The most distinctive residue of this site is Tyr41, its only aromatic side chain. It belongs to the target, the bacterial toxin CcdB, and sits among small or greasy neighbours: Ala13, Ala17, Ala45, Ala73, Leu21 and Ile75. Polar loop residues, chiefly Asn11, Thr14 and Gln71, complete the surface.

Target, CcdB: MPQFAVHKNTNAATKAAVPFLLDVQSDLIAELGTRVVVPLYTATAMKGKTLRTLMPTFEIDDKQYVMVTPQLAGIAKRQLGAQVADLSAQRNEIIAALDLLITGI

The binder is a nanobody, numbered here sequentially along its chain. In the starting design, Leu52 in CDR2 lies against target Thr14 and Tyr41, while Trp101 in CDR3 covers target Leu21, Ala73 and Ile75.

Starting nanobody: QVQLVESGGGLVQAGGSLRLSCTASGYFSSLIVVAWYRQAPGKERELVAAILRMGVKNYADSVKGRFTISRDNTKNTVSLQMDSLKPEDTAVYYCNAGYIWYDPDDDYSFWGQGTQVTVSS

Folding the sequences together gives this model.
Amino acid sequence: MPQFAVHKNTNAATKAAVPFLLDVQSDLIAELGTRVVVPLYTATAMKGKTLRTLMPTFEIDDKQYVMVTPQLAGIAKRQLGAQVADLSAQRNEIIAALDLLITGI
Amino acid sequence: QVQLVESGGGLVQAGGSLRLSCTASGYFSSLIVVAWYRQAPGKERELVAAILRMGVKNYADSVKGRFTISRDNTKNTVSLQMDSLKPEDTAVYYCNAGYIWYDPDDDYSFWGQGTQVTVSS
């Protein structure tokens, strides 16, 4: 529910490479029934495929994950897995990636 | 509306090879995962292999080293090369396409009709 919450991905076909979804939707916009999320890939799956600033890397439980910002999507709230982490301390890097994707600055 | 067409199934002797193809009628976003599932009589459907965008692949332990999933974006086709086939690989094989985070039984995934693979001793 809160912005920058990290949710489990439960899809057996993809969860080994994409274990988490990062909620990037503002807390001010909580009533829509959907959330905007970005998949977090394992660093191993993304080795050699990242773009700086656009695809920042974050540590969760001593492991590294890549925010693949171009894959942002709207998802129904009922499809979000359990929250397992919070990346609000890394807000500036998350917002910079979204700004680059959307505005190019 | 995406439609998936599988081909390449058939009868093969143990130790042999088959190549399955799944061709999509329509455009996939980068959020779509294509996967192969199989179901043998009296068993639950199981994941065989999946391919994500950017070449990221996942395999069931039972097929690692024997099966290879690949994507040809120019033909909008995903293939499953199956080598060193065993009688235990006998099943109907289904192509599935859906979002990275959706289960295959989700309303937003698409299934092909299935293709029979039979591996004789």

Every structure and every outcome below is computed; none has been measured. Each variant is compared with the current lead, which at first is the starting design.

### p.Val56Ile with p.Ile100Ser

One change is in CDR2, the other in CDR3. Predicted binding is unchanged, and the lead stays as it was. Ile56 keeps Val56's contact with target Ala45 and adds Tyr41. Ser100 gives up Ile100's backbone hydrogen bonds to target Asn11 and Thr14 and its packing on Thr14 and Val18. Trp101 makes both backbone bonds instead, which may offset the loss.

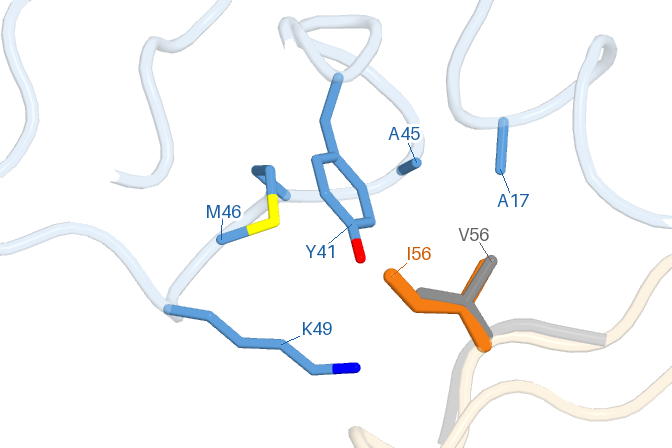
The change p.Val56Ile near target Tyr41 and Ala45, with the old side chain in gray, the new one in orange and the target's residues in blue. Each close-up shows one of several predicted models, with close polar atoms joined by dashes; the discussion ignores those that don't recur across predictions.

### p.Ile100Asn with p.Trp101Arg

Both changes fall at the tip of CDR3. Together they are predicted to be strongly deleterious, and the lead is kept. Ile100 had rested on target Thr14 and Val18, and Trp101 on Leu21, Ala73 and Ile75. The model finds no reliable placement for the variant, so its contacts cannot be read. A likely reason is that a charged and a polar side chain suit this greasy surface poorly.

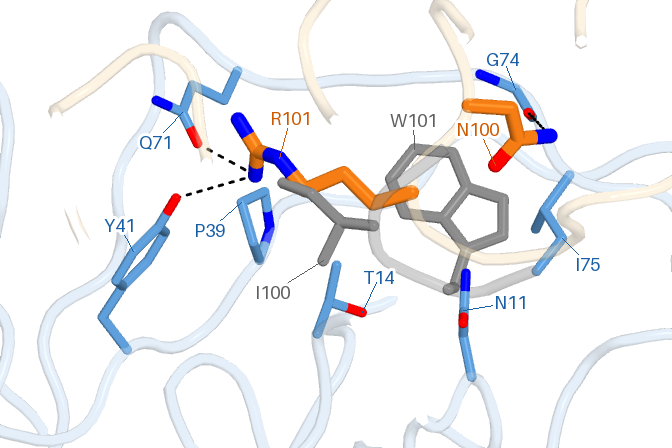
The changes p.Ile100Asn and p.Trp101Arg near target Thr14, Gln71 and Ile75.

### p.Tyr102Gly with p.Asp103Ser

These neighbours follow Trp101 in CDR3. The pair is predicted to strengthen binding, and Gly102 and Ser103 carry forward in the new lead. Tyr102 had lain against target Gln79; Gly102 loses that but keeps the backbone hydrogen bond to Asn11. Asp103 had no steady partner, whereas Ser103 forms a backbone hydrogen bond to Gln79. Trp101 also gains Thr14. Removing a bulky side chain may let the loop settle closer, though the two changes cannot be separated.

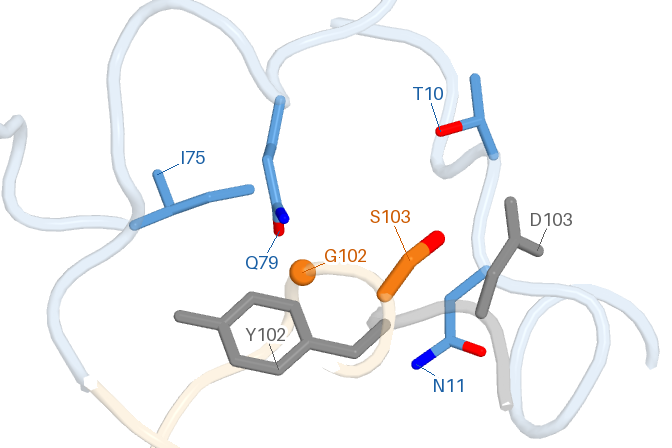
The changes p.Tyr102Gly and p.Asp103Ser near target Asn11 and Gln79.

### p.Ala50Trp with p.Ile100His

CDR2 and CDR3 each take a larger or more polar side chain. The variant is predicted to weaken binding, and the lead stands. Trp50 still packs on target Ala13 and adds a side-chain hydrogen bond to that residue's backbone. His100 stays against Gly74 and bonds to its backbone. Nothing is visibly lost, so the contacts do not explain the result.

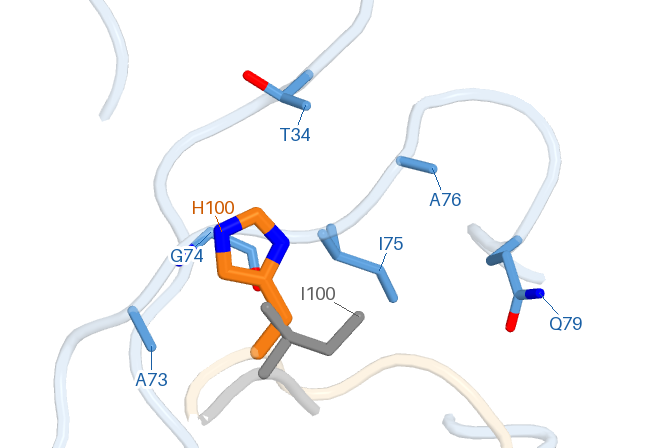
The change p.Ile100His near target Gly74 and Ile75.

### p.Asn58Trp with p.Tyr99Ser

Position 58 closes CDR2; position 99 opens the CDR3 tip. Predicted binding is unchanged, and neither change is adopted. Asn58's side chain had bonded to the backbone of target Ala12, while Trp58 only grazes Ala12, Ala13 and Ala16. Against that, Ser99 gains a backbone hydrogen bond to Asn11, and Ile100 gains others to Asn11 and Thr14. These gains may compensate for what Asn58 gave.

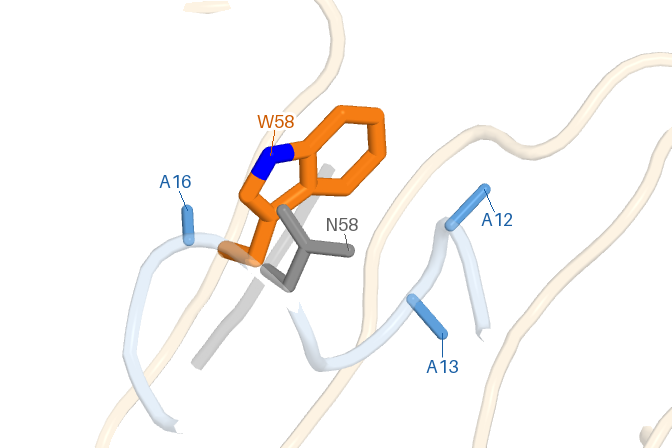
The change p.Asn58Trp near target Ala12, Ala13 and Ala16.

### p.Asn58Ile with p.Tyr108Phe

Here a greasy side chain replaces Asn58, and Tyr108 in CDR3 loses its hydroxyl. Predicted binding is reduced; the lead remains. Ile58 packs on target Thr14 and Ala17 but cannot replace the side-chain hydrogen bond to Ala12. Tyr108 had only brushed target Thr34, and Phe108 has no steady contact. The lost hydrogen bond is a plausible cause, not an isolated one.

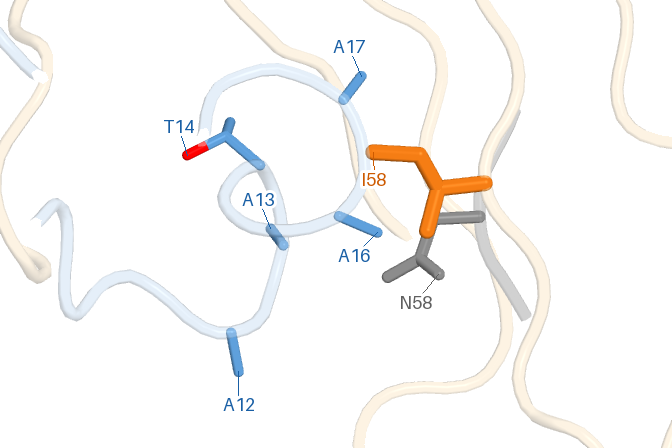
The change p.Asn58Ile near target Ala12, Thr14 and Ala17.

### p.Asn58Leu with p.Gly102His

CDR2 receives leucine, and the CDR3 glycine becomes histidine. The variant is predicted to be deleterious and is set aside. Like isoleucine, Leu58 reaches target Thr14 and Ala17 but forfeits the bond to Ala12. His102 keeps Gly102's backbone hydrogen bond to Asn11. Elsewhere Ala50 leaves Ala13, and Met54 leaves Gln71. Greasy contact at position 58 may again be a poor exchange for a polar one, though His102 could contribute.

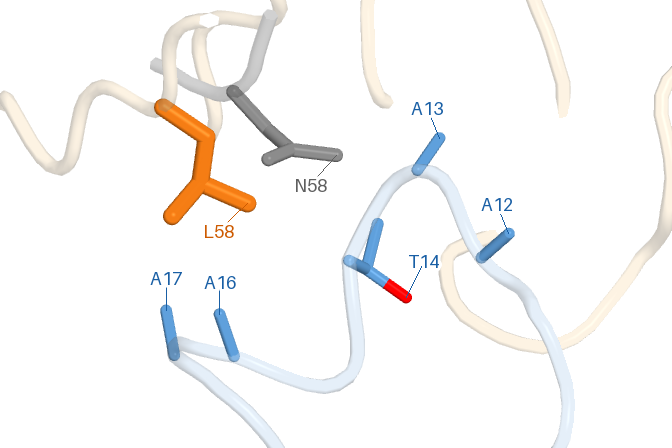
The change p.Asn58Leu near target Ala12, Thr14 and Ala17.

### p.Asn58Thr with p.Trp101Phe

Threonine keeps a polar group at position 58, while Phe101 is a smaller aromatic than tryptophan. The pair is predicted to weaken binding, and the lead is retained. Thr58 still makes a side-chain hydrogen bond, now to the backbone of target Ala13. Phe101 holds Leu21, Val37 and Ala73 and adds Ile75, but loses Thr14, Val18, Pro39 and Gln71, including a hydrogen bond to Gln71's backbone. The smaller ring probably covers less of the site.

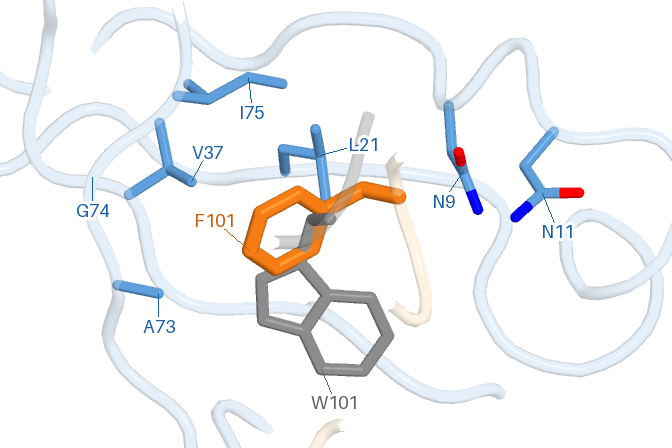
The change p.Trp101Phe near target Leu21, Val37 and Ile75.

### p.Ile32Leu with p.Trp101Phe

The same CDR3 change now accompanies a subtle one in CDR1. Again predicted binding is reduced, and the lead does not move. Leu32 packs on target Gln71, where Ile32 had merely skimmed Ala73. Phe101 again gives up Thr14, Val18, Pro39 and Gln71. With a different partner and a similar result, the loss of tryptophan's larger surface becomes a stronger suspect.

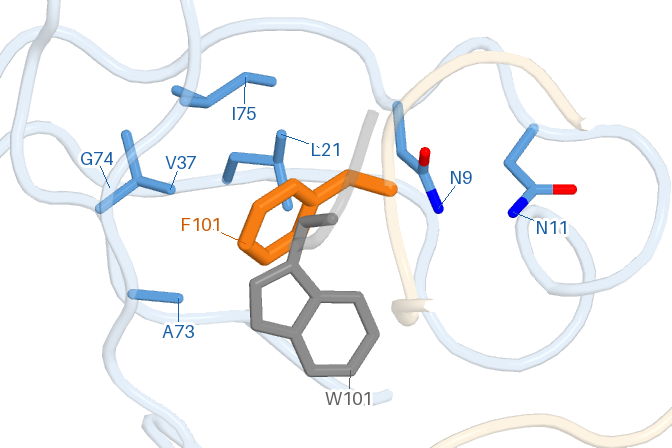
The change p.Trp101Phe, here paired with p.Ile32Leu, near target Leu21, Ala73 and Ile75.

### p.Leu52Lys with p.Gly102Leu

A charge enters the middle of CDR2, and bulk returns to position 102. The variant is predicted to be strongly deleterious; the lead is unaffected. Leu52 had rested on target Thr14 and Tyr41, and Gly102 had bonded to Asn11 through its backbone. The model no longer places the binder with any assurance. Burying lysine's charge among greasy neighbours is a probable cost, but Leu102 may share the blame.

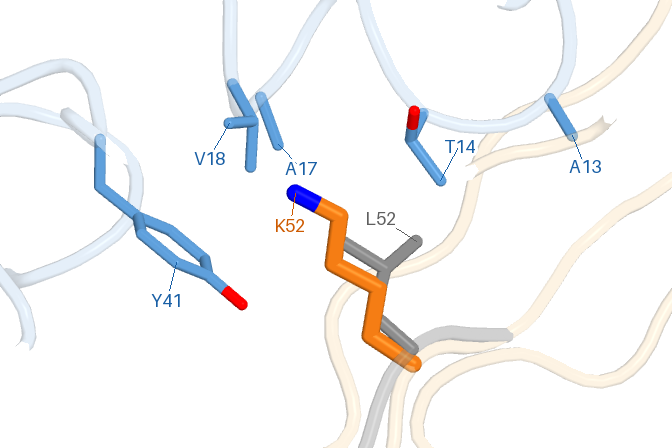
The change p.Leu52Lys, laid onto the earlier design's pose, near target Thr14 and Tyr41.

### p.Ala50Tyr with p.Trp101His

A large ring replaces Ala50 in CDR2, and a smaller, more polar one replaces Trp101. Predicted binding is greatly reduced, so the lead holds. Ala50 had packed on target Ala13; Trp101 had spanned Thr14, Leu21, Val37 and Ala73. No dependable arrangement emerges for either new side chain. Histidine offers less greasy surface than tryptophan, a likely handicap here, though Tyr50 is not exonerated.

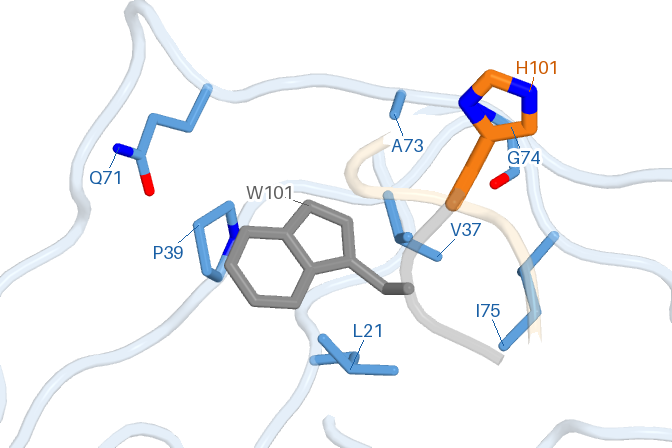
The change p.Trp101His, laid onto the earlier design's pose, near target Leu21, Gln71 and Ala73.

### p.Leu52Tyr with p.Asn58Val

Both changes lie in CDR2. The variant is predicted to weaken binding and is not carried forward. Tyr52 keeps target Thr14 and Tyr41, adds Ala17, and hydrogen-bonds to the backbones of Thr14, Ala16 and Ala17. Val58 packs on Ala17 but loses Asn58's bond to Ala12. Meanwhile Leu47 and Ala50 part from Ala13. The bulkier Tyr52 may disturb its neighbours, so richer local contact does not bring a better prediction.

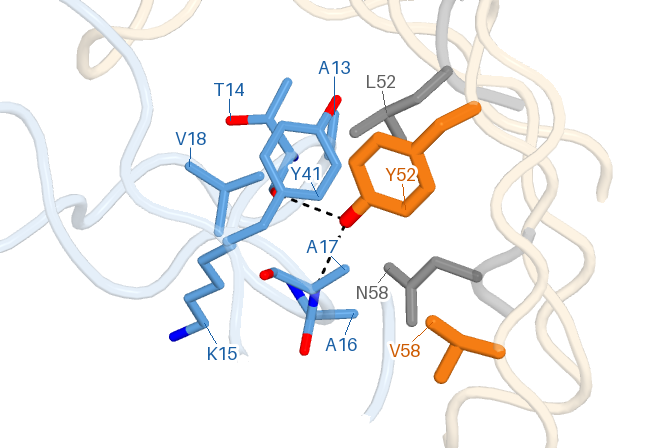
The changes p.Leu52Tyr and p.Asn58Val near target Thr14, Ala17 and Tyr41.

### p.Leu52Lys with p.Val56Ile

Lysine returns to position 52, now beside a slightly larger residue at 56. The pair is predicted to be strongly deleterious, and the lead persists. Leu52's packing on target Thr14 and Tyr41 cannot be traced in the variant, whose placement is unreliable. Since p.Val56Ile was tolerated in an earlier pair, lysine's charge is the likelier culprit.

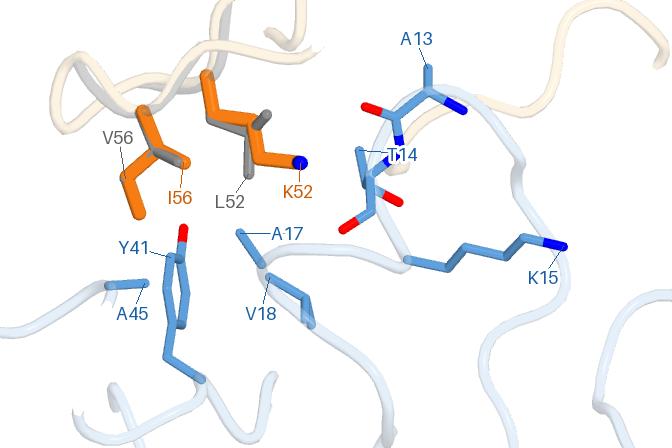
The changes p.Leu52Lys and p.Val56Ile, laid onto the earlier design's pose, near target Thr14, Tyr41 and Ala45.

### p.Ala35Leu with p.Asp105Gly

CDR1 gains bulk, and CDR3 loses a charge. Predicted binding is reduced, leaving the lead in place. Leu35 packs on target Ala13, which Ala35 had scarcely met. Asp105 had formed a salt bridge with target Arg78 and a hydrogen bond to Gln79; Gly105, lacking a side chain, makes neither. That loss is a reasonable explanation, although the whole pose also shifts.

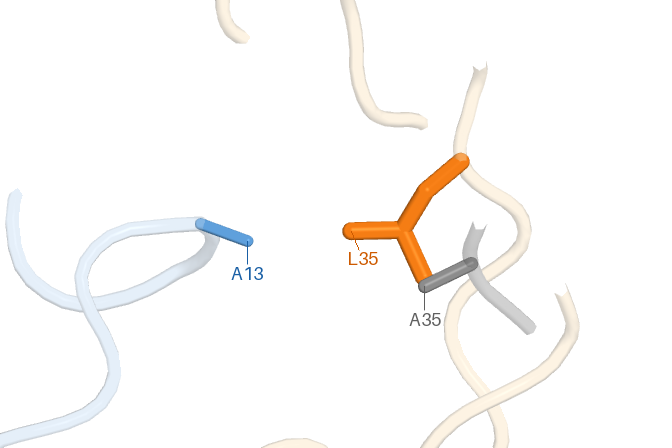
The change p.Ala35Leu near target Ala13.

### p.Met54Pro with p.Tyr108Phe

Proline replaces a flexible side chain in CDR2, and Phe108 reappears in CDR3. The variant is predicted to be deleterious, and the lead survives. Met54 had packed on target Met46 and Gln71. Pro54 keeps Met46, exchanges Gln71 for Tyr41, and gains a backbone hydrogen bond to Lys49. Phe108 drops Tyr108's faint touch on Thr34. These contacts nearly balance and leave the result unexplained.

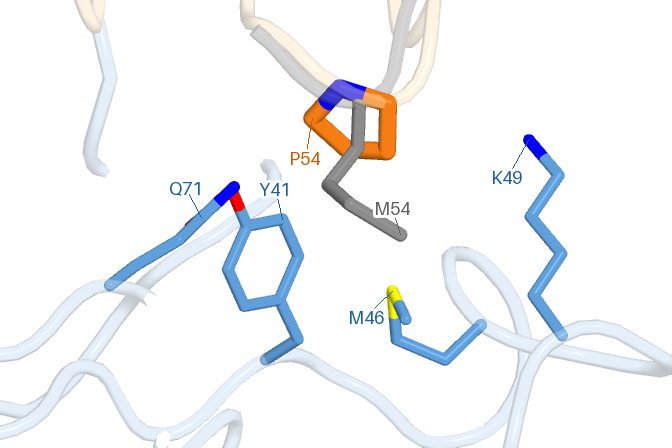
The change p.Met54Pro near target Tyr41, Met46 and Gln71.

### p.Asn58Asp with p.Ser103Ala

Asparagine becomes its charged relative, and Ser103 loses its hydroxyl. Binding is predicted to weaken, and the lead is unchanged. Asp58 only skirts target Ala12 and Ala16, without Asn58's hydrogen bond to Ala12. Ala103 keeps the backbone hydrogen bond to Gln79, as expected of a bond that does not use the side chain. Suspicion therefore falls mainly on position 58.

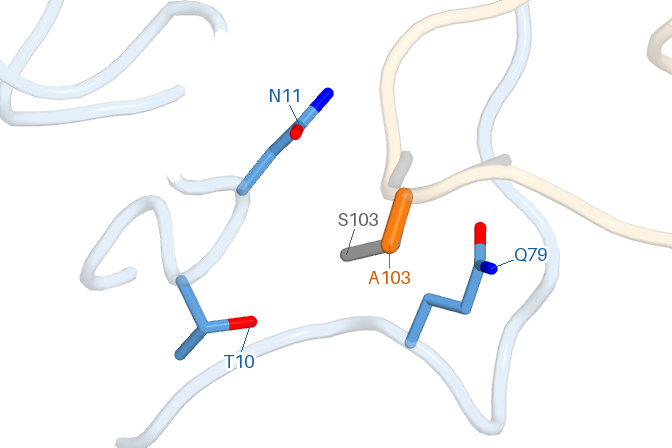
The change p.Ser103Ala near target Asn11 and Gln79.

### p.Arg53Ser with p.Val56Ile

Both changes are in CDR2, one shortening a charged side chain and the other lengthening a greasy one. The pair is predicted to be beneficial, and Ser53 and Ile56 join the lead. Arg53 had hydrogen-bonded to the backbone of target Pro70; Ser53 bonds to Gln71 instead. Val56 had grazed Ala17, Tyr41 and Ala45, while Ile56 packs firmly on the latter two. Ile56's extra greasy surface may help, but the pose shifts and the pair cannot be untangled.

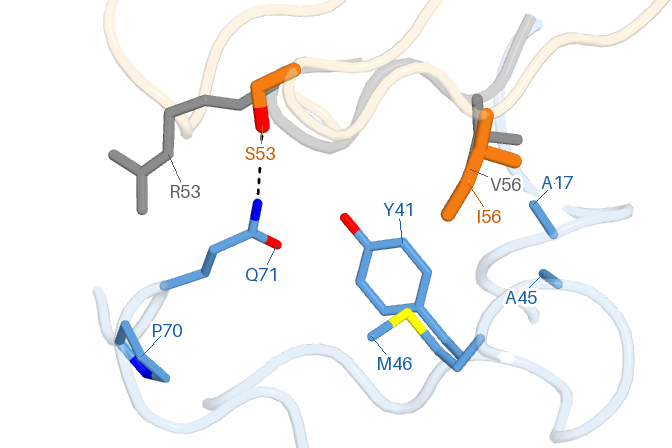
The changes p.Arg53Ser and p.Val56Ile near target Tyr41, Ala45 and Gln71.

### p.Trp101Phe with p.Pro104Asp

Phenylalanine is tested once more in CDR3, beside a new negative charge. Predicted binding is reduced, and the lead stays. Phe101 holds target Leu21, Ala73 and Ile75 and adds Val37 and Pro39, but leaves Gln79. Neither Pro104 nor Asp104 has a steady partner. The contact changes are mixed and do not settle the cause.

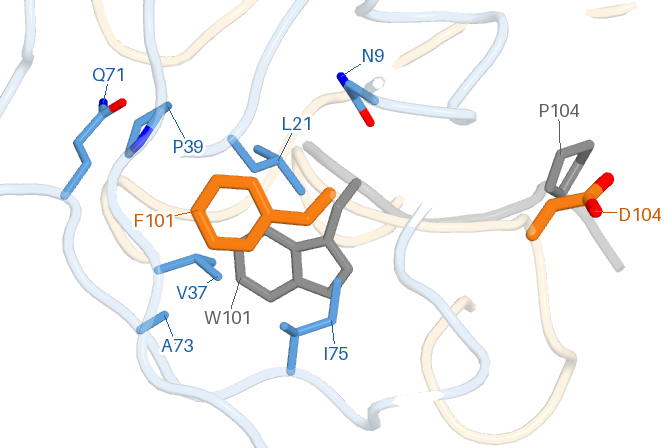
The changes p.Trp101Phe and p.Pro104Asp near target Leu21, Ala73 and Ile75.

### The final design

The current lead is thus the best design found. It carries p.Arg53Ser, p.Val56Ile, p.Tyr102Gly and p.Asp103Ser, and its predicted binding is much stronger than that of the starting design. The modelled interface earns moderate confidence.

Final nanobody: QVQLVESGGGLVQAGGSLRLSCTASGYFSSLIVVAWYRQAPGKERELVAAILSMGIKNYADSVKGRFTISRDNTKNTVSLQMDSLKPEDTAVYYCNAGYIWGSPDDDYSFWGQGTQVTVSS

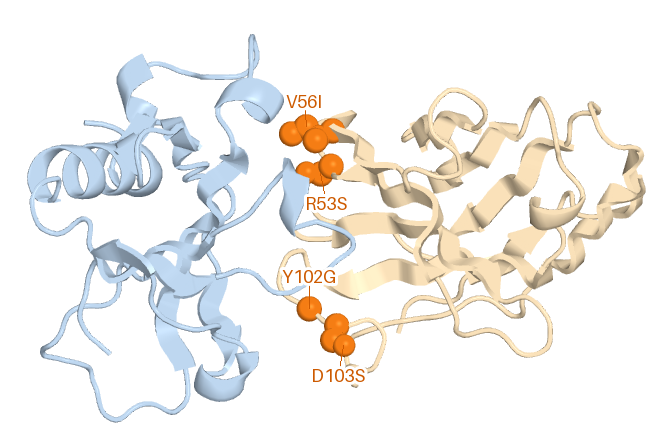
The whole final complex, with the target in pale blue, the binder in pale orange and the side chains that differ from the start as orange spheres.

### What this target wants from a binder

The predictions favor a broad aromatic side chain at position 101, over target Leu21, Ala73 and Ile75. Every pair containing Phe101 is weaker, and those with Arg101 or His101 are far weaker. At position 52 they favor leucine against Thr14 and Tyr41: both lysine pairs fail badly, and the tyrosine pair also falls short. Isoleucine at 56 suits Tyr41 and Ala45, though its own share in the gain is unproven.

Position 58 seems to need asparagine's side-chain hydrogen bond to the Ala12–Ala13 backbone. Greasy or acidic replacements come out weaker, and tryptophan merely breaks even alongside p.Tyr99Ser; threonine keeps a bond, but was tried only with Phe101. Small residues look best at 50 and 102, with serine acceptable at 53 and 103. Because changes came in pairs, these remain leanings. The safest course is to avoid charge at 52 and 101, bulk at 50 and 102, and any trade of Asn58's hydrogen bond for greasy contact.